Student: The target is acyl carrier protein from Peptoniphilaceae: MRERILQLIADQFGRDVDELEEDMTFVDDLGADSIDIVELVMSIEDEFSIELEEDHLKELSTISDVIEYAKELNIEGE

The starting antibody Fv, numbered sequentially along each chain, is: VH: QVQLVQSGAEVKKPGASVKVSCKASGYTFTDYAMSWVRQAPGQGLEWMGVIYSGGSTRYAQKLQGRVTMTTDTSTSTAYMELRSLRSDDTAVYYCARRRFTRLDVWGQGTTVTVSS VL: DIQMTQSPSSLSASVGDRVTITCRASEDIIFGLSWYQQKPGKAPKLLIYATDLLETGVPSRFSGSGSGTDFTLTISSLQPEDFATYYCQQGDSYITFGQGTKLEIK

Computed backbone of the complex, before any changes:
Amino acid sequence: MRERILQLIADQFGRDVDELEEDMTFVDDLGADSIDIVELVMSIEDEFSIELEEDHLKELSTISDVIEYAKELNIEGE
Amino acid sequence: QVQLVQSGAEVKKPGASVKVSCKASGYTFTDYAMSWVRQAPGQGLEWMGVIYSGGSTRYAQKLQGRVTMTTDTSTSTAYMELRSLRSDDTAVYYCARRRFTRLDVWGQGTTVTVSS
Amino acid sequence: DIQMTQSPSSLSASVGDRVTITCRASEDIIFGLSWYQQKPGKAPKLLIYATDLLETGVPSRFSGSGSGTDFTLTISSLQPEDFATYYCQQGDSYITFGQGTKLEIK
């Protein structure tokens, strides 16, 4: 899950997955706008066949946040 | 219950260094990043930086070069070291657990006084 | 860097009053805003995250709202224990706090 999410982030922002670090922010480091975030969310939802909760998306501002959220989903999904 | 317990108060002279510890309990230490925040007397909150469980760090620009944040996962303890202390570094220093964009659990604070 | 400006810097109010504190960001906030309460001599306590969600154990008289650059914390009926300083915090670009709003009970 972690590696696949990192690859989706890399694809969305035109980066090599090896360039991604957990402390990177979507706004400052990856240059995200709100459209970019919507597109990333859609690609994650498609990849894992899930529907992400809109309220939680408001607080995932770094790569580490997304990875942490993915851990929580995996625990609940089991 | 989740708890962050910090080391005791420090009195330092200008030019010295201080290292504050923050021992975590009640959660899986490596699942969350740790931020450090300070508050000078009568002033607001100032974010100092964050250390992630993988060891990467981000520091506030004004502290770059003077601050080092580390962790010891075997003791579930975070550390913040501030070097080349000045009188305007006098503050209460907090550790705070980062959960997403929020700081949901805070240590009790460590007072650091820098005086000649 | 995103600067956060709170209004007012301080206010006095009576028990039972409705209190509103505002926070304005220098740029649009994508990932929502957090609010903290700090009582004298104590660490800050998280009240609200993601603009309008209450942290566990926070009374429902606290509410948050806003979008873009303008955000509001509201206390619908002020209680004596609400005497404190309140801070907003953005997490889009590192972390920045507002300068604080001191609330005094008349």
């Amino acid at each position: 899950m972690r590696e696949r999410i990192l690859q989706l982030i890399a694809d969305q922002f035109g980066r090599d997955v090896d360039e991604l670090e957990e402390d990177m922010t979507f706004v400052d480091d990856l240059g995200a706008d709100s459209i970019d975030i919507v597109e990333l969310v859609m690609s994650i939802e498609d990849e894992f066949s899930i529907e992400l909760e809109e309220d939680h998306l408001k607080e995932l501002s770094t790569i580490s946040d997304v990875i942490e959220y993915a851990k929580e989903l995996n625990i609940e999904g089991e | 219950q989740v708890q962050l317990v910090q080391s005791g108060a420090e009195v330092k002279k200008p030019g010295a260094s201080v290292k504050v510890s923050c021992k975590a309990s009640g959660y899986t230490f490596t699942d969350y990043a740790m931020s450090w925040v300070r508050q000078a007397p009568g002033q607001g909150l100032e974010w100092m930086g964050v250390i992630y469980s993988g060891g990467s760090t981000r520091y506030a620009q004004k502290l770059q070069g003077r601050v080092t944040m580390t962790t010891d996962t075997s003791t579930s303890t975070a550390y913040m070291e501030l070097r080349s202390l000045r009188s305007d570094d006098t503050a209460v220093y907090y550790c705070a657990r980062r959960r997403f964009t929020r700081l949901d659990v805070w240590g009790q604070g460590t007072t650091v006084t820098v005086s000649s | 860097d995103i600067q956060m400006t709170q209004s007012p810097s301080s206010l006095s109010a009576s028990v039972g009053d409705r209190v509103t504190i505002t926070c304005r960001a220098s740029e649009d906030i994508i990932f929502g805003l957090s609010w903290y309460q700090q009582k004298p001599g104590k660490a800050p306590k998280l009240l609200i995250y993601a603009t309008d969600l209450l942290e566990t154990g926070v009374p429902s008289r606290f509410s948050g709202s806003g979008s873009g650059t303008d955000f509001t914390l509201t206390i619908s009926s002020l209680q004596p224990e609400d005497f404190a300083t309140y801070y907003c915090q953005q997490g889009d670009s590192y972390i920045t706090f507002g300068q604080g709003t001191k609330l005094e009970i008349k």

Tutor: However plausible, all structures and binding effects here are predictions, not measurements.

Student: Is binding lower or higher after VH F100Y?

Tutor: Predicted higher, so this becomes the running best. The CDR-H3 ring still rests against target E59, L60, D65, E68 and Y69, and its new hydroxyl hydrogen-bonds to E72, which probably explains the gain.

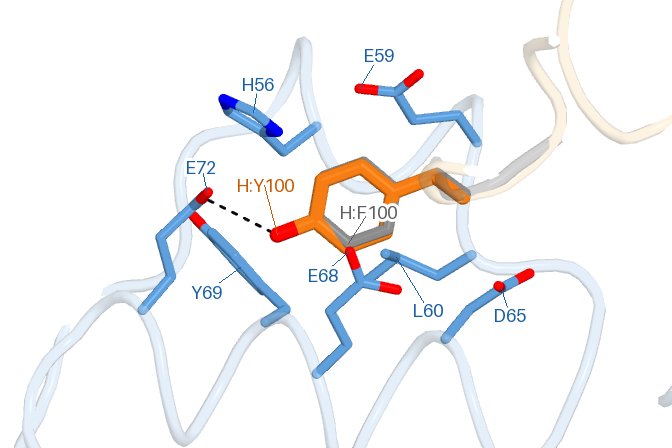
VH F100Y near target E59, Y69 and E72, with the old side chain gray, the new one orange and target residues blue. Here and below, any dashes link polar atoms that lie close in one sampled model; the discussion ignores those that don't recur across predictions.

Student: Does the candidate with VL G32E and D92P improve on the running best?

Tutor: No, predicted binding falls sharply, with no reliable pose. VL G32 had a backbone hydrogen bond with target K58, and VL D92 touched target V27. Glutamate may crowd the former, or proline distort CDR-L3.

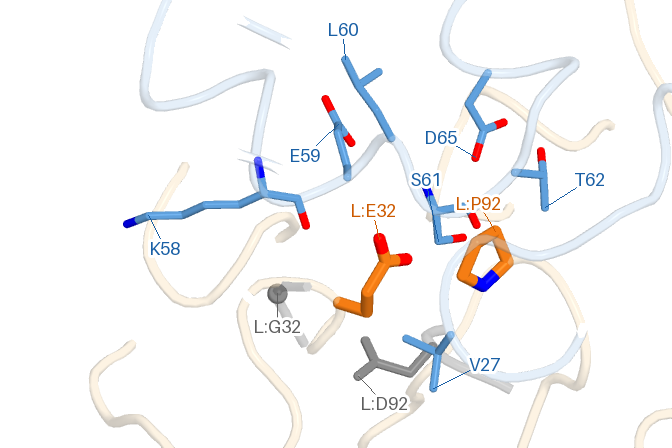
VL G32E and D92P laid onto the earlier pose, near target V27 and K58.

Student: How do VH R58H and VL F31Q change affinity?

Tutor: They probably lower it greatly, and the pose becomes uncertain. The arginine formed salt bridges with target D23 and D29, while the phenylalanine lay against a patch including target F26, V27, I37 and L60. Either loss could matter.

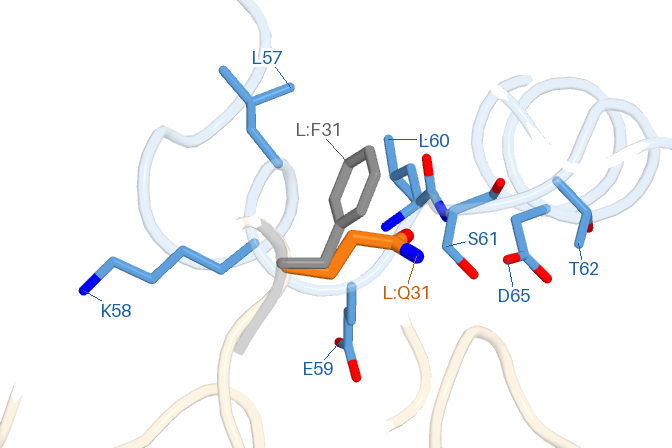
VL F31Q laid onto the earlier pose, near target K58, L60 and S61.

Student: Rate VH R58W as positive, negative or null for affinity.

Tutor: Strongly negative, most likely, with no dependable pose. Tryptophan cannot supply salt bridges to target D23 and D29, so this CDR-H2 position seems to need arginine's charge and reach.

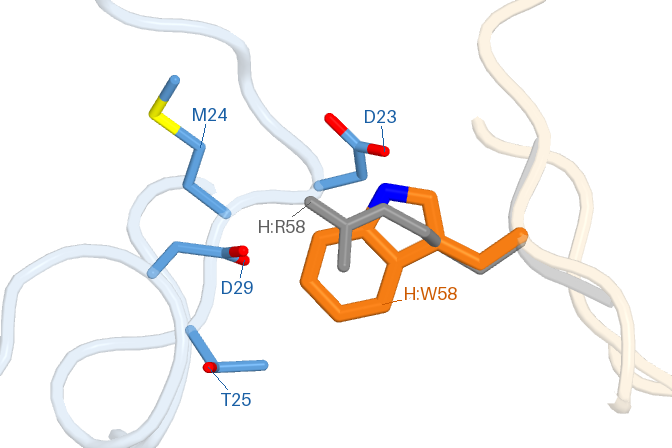
VH R58W laid onto the earlier pose, near target D23 and D29.

Student: Is VH S53I likely to make the binder stickier?

Tutor: No, likely unchanged, so serine stays. It only grazes target E22, and isoleucine finds no lasting contact in CDR-H2's place at the interface.

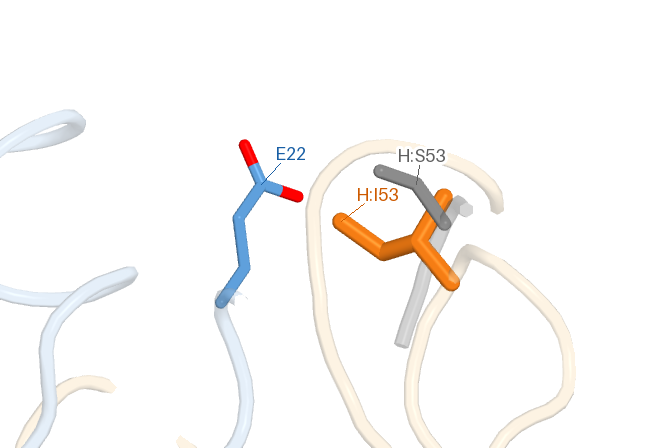
VH S53I near target E22.

Student: Is binding lower or higher after VH D31H and T101H?

Tutor: Predicted far lower, without a trustworthy pose. VH D31 only brushed target E68 here, whereas VH T101 lay against target E59, their backbones hydrogen-bonded. Histidine may fit poorly there, though neither replacement is isolated.

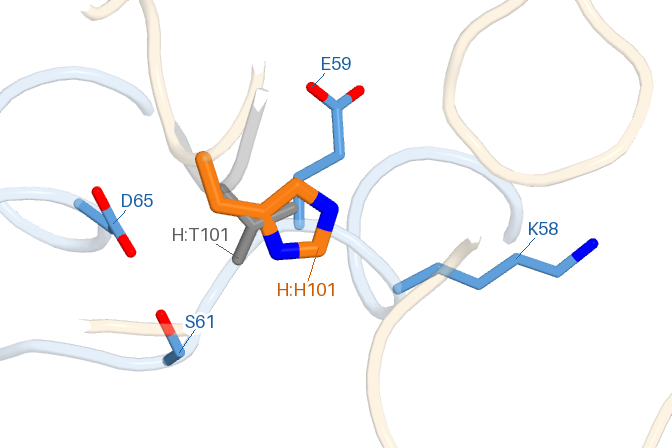
VH T101H near target E59 and S61.

Student: Do VH S56K and VL Y94H improve on the running best?

Tutor: Yes, predicted binding improves, and both are kept. The serine touched target D23; lysine spans E21, E22 and D23, with a backbone hydrogen bond to E22. In CDR-L3, histidine meets target T25, where tyrosine only skimmed D28. Positive charge suits that acidic loop, but either replacement may contribute.

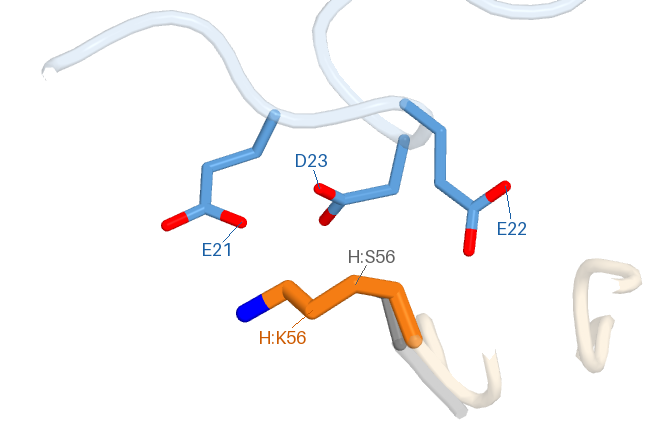
VH S56K near target E21, E22 and D23.

Student: How do VH S53E and VL A50N change affinity?

Tutor: They probably leave it unchanged, and neither is kept. Glutamate gains a hydrogen bond to target S64 but approaches the like charges of E22 and E68. Asparagine retains alanine's contact with target K58 and bonds to D55's backbone. Repulsion may cancel the gains.

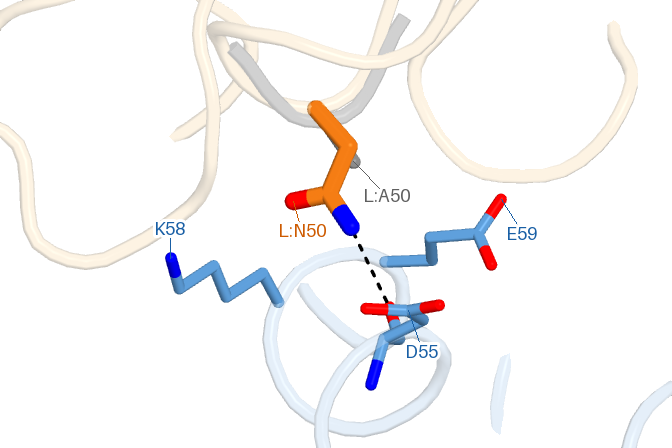
VL A50N near target D55 and K58.

Student: Rate VH D31L with VL Y49D for affinity.

Tutor: Very negative, most likely, and no convincing pose emerges. Leucine cannot keep the CDR-H1 salt bridge to target K71, and aspartate puts negative charge where the framework tyrosine rested on target E59. Both are plausible causes.

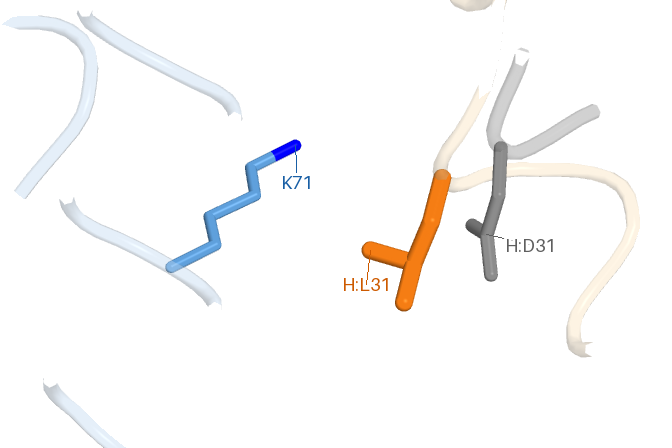
VH D31L near target K71.

Student: Are VH Y52D and T101I likely to make the binder stickier?

Tutor: No, likely less sticky. The tyrosine covered target E22, D23 and S64; aspartate hardly reaches D23, and VH G54 and K56 lose their backbone bonds to target E22. Isoleucine retains target E59 and adds S61 and a backbone bond, so I suspect the missing ring.

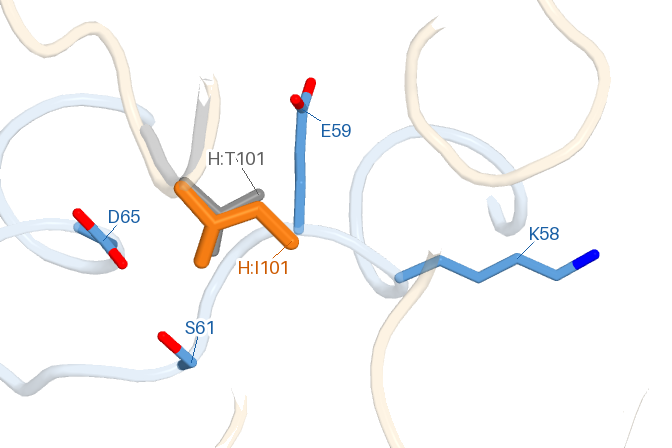
VH T101I near target E59 and S61.

Student: Is binding lower or higher after VH Y32H and VL F31T?

Tutor: Predicted higher, and both carry forward. Histidine hydrogen-bonds to target E68, which tyrosine merely leaned on, and VH R98 gains a bond to target S61. Threonine keeps only target K58 and S61 from phenylalanine's broad patch. That CDR-L1 ring appears dispensable, though the credit cannot be divided.

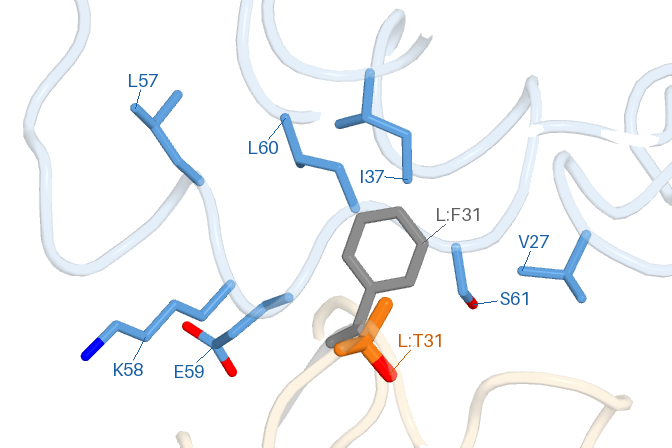
VL F31T near target V27, I37, K58 and S61.

Student: Does VH G55K improve on the running best?

Tutor: No, predicted binding is on a par, so glycine stays. Its backbone bond to target E22 gives way to a glancing contact, and lysine forms no salt bridge.

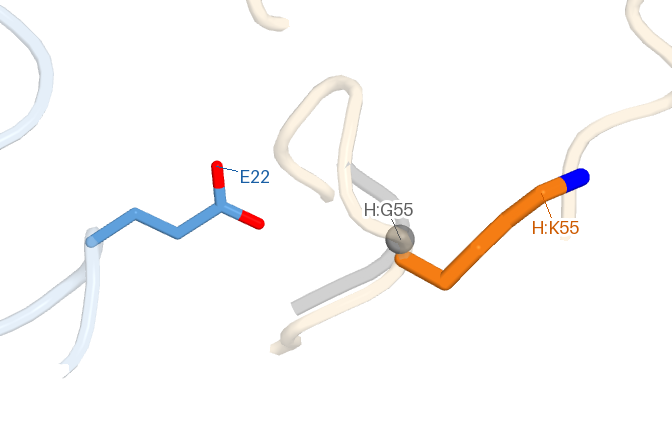
VH G55K near target E22.

Student: How do VH R98Y and R99E, with VL T31L and L53K, change affinity?

Tutor: They probably lower it drastically, leaving no credible pose. The CDR-H3 arginines paired with target D65 and E72, while the VL residues touched target K58, S61 and D55. Removing two positive charges and adding a negative one beside these acids is my main suspect, though unproven.

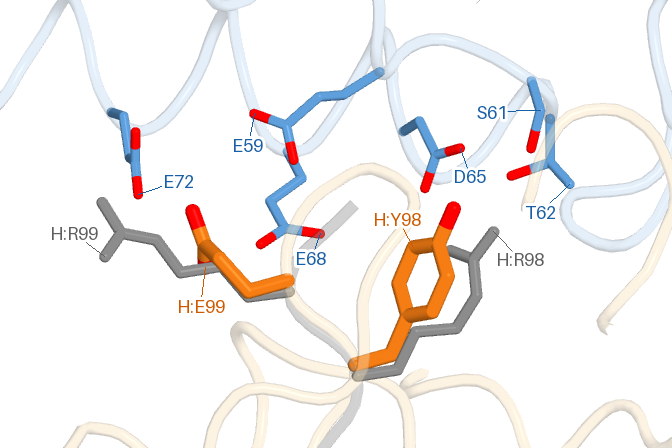
VH R98Y and R99E laid onto the earlier pose, near target D65 and E72.

Student: Rate VH Y52F and G55K, with VL D92G and I95W, for affinity.

Tutor: Positive, most likely, and all four are kept. Phenylalanine preserves tyrosine's contacts with target E22, D23 and S64, and lysine this time keeps the backbone bond to E22. Glycine gives up target V27, and tryptophan, like isoleucine, makes no stable contact. VL A50 and S93 gain packing against target E59 and D28, respectively. Shedding an acid may help, but the contacts do not clearly explain the gain.

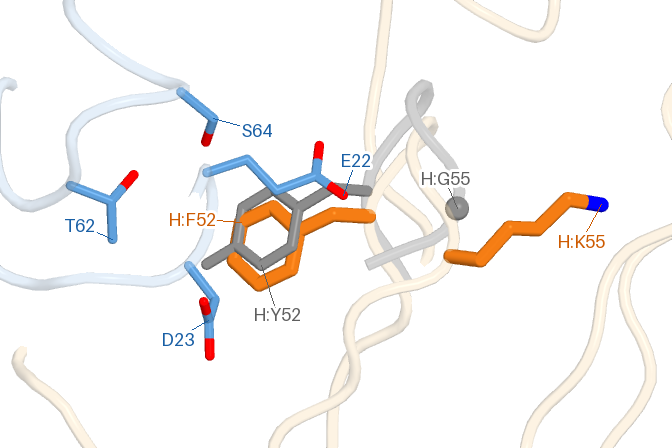
VH Y52F and G55K near target E22, D23 and S64.

Student: Is VH G54S likely to make the binder stickier?

Tutor: No, likely less sticky. Serine adds its own hydrogen bond to target E22, but VH K55 and K56 lose their backbone bonds to it. Glycine may permit a loop shape that serine disturbs.

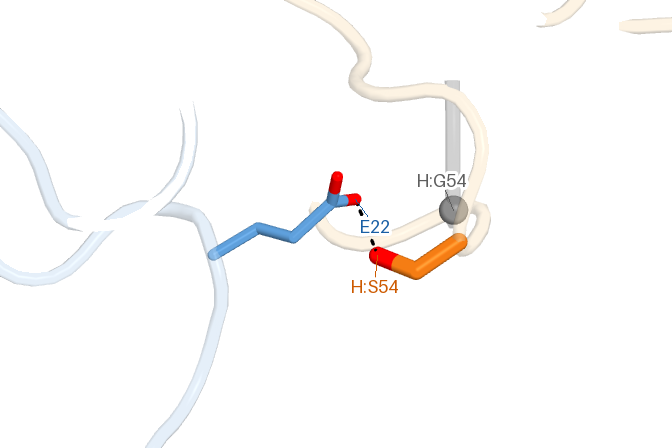
VH G54S near target E22.

Student: Is binding lower or higher after VH D31E and R99S, with VL A50T and S93N?

Tutor: Predicted much lower. The VH replacements lose the salt bridges to target K71 and E72. Threonine adds contact with target K58, while asparagine trades serine's hydrogen bonds to target T25 and D28 for packing and a backbone bond. The lost charge pairs seem the likeliest cause.

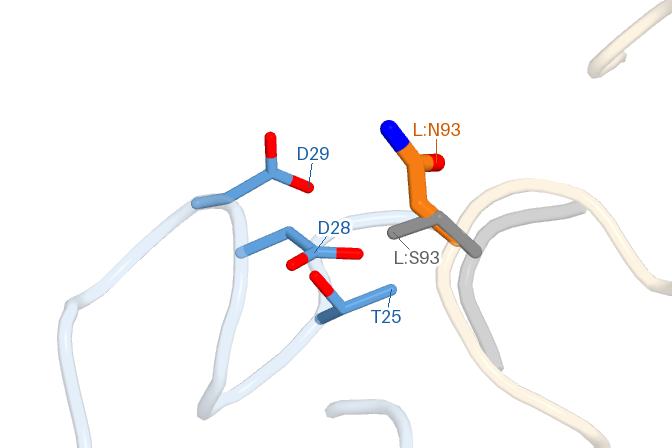
VL S93N near target T25 and D28.

Student: Which design is best overall, and what does this target want?

Tutor: The candidate that adds VH Y52F and G55K with VL D92G and I95W. It is predicted to bind far better than the start, with moderate confidence in its interface: VH: QVQLVQSGAEVKKPGASVKVSCKASGYTFTDHAMSWVRQAPGQGLEWMGVIFSGKKTRYAQKLQGRVTMTTDTSTSTAYMELRSLRSDDTAVYYCARRRYTRLDVWGQGTTVTVSS VL: DIQMTQSPSSLSASVGDRVTITCRASEDIITGLSWYQQKPGKAPKLLIYATDLLETGVPSRFSGSGSGTDFTLTISSLQPEDFATYYCQQGGSHWTFGQGTKLEIK

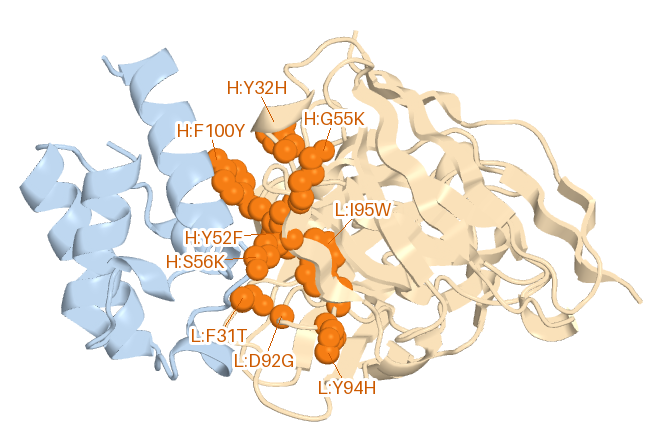
The final complex, with the target pale blue, the binder pale orange and changed side chains as orange spheres.

Tutor: The predictions favor positive charges facing the target's acids: VH K56 at E21, VH R58 at D23 and D29, VH R98 at D65, VH R99 at E72 and VH R102 at E59. VH D31 supplies the reverse pairing with target K71.

They also favor tyrosine at VH 100, bonding to target E72, an aromatic ring at VH 52 and glycine at VH 54. Histidine suits VH 32, beside target E68, and small residues suit VL 31, 32 and 93, although that evidence comes from combined replacements.

They disfavor removing salt bridges, placing acids against acids, and gaining one hydrogen bond at the cost of the CDR-H2 backbone's hold on target E22.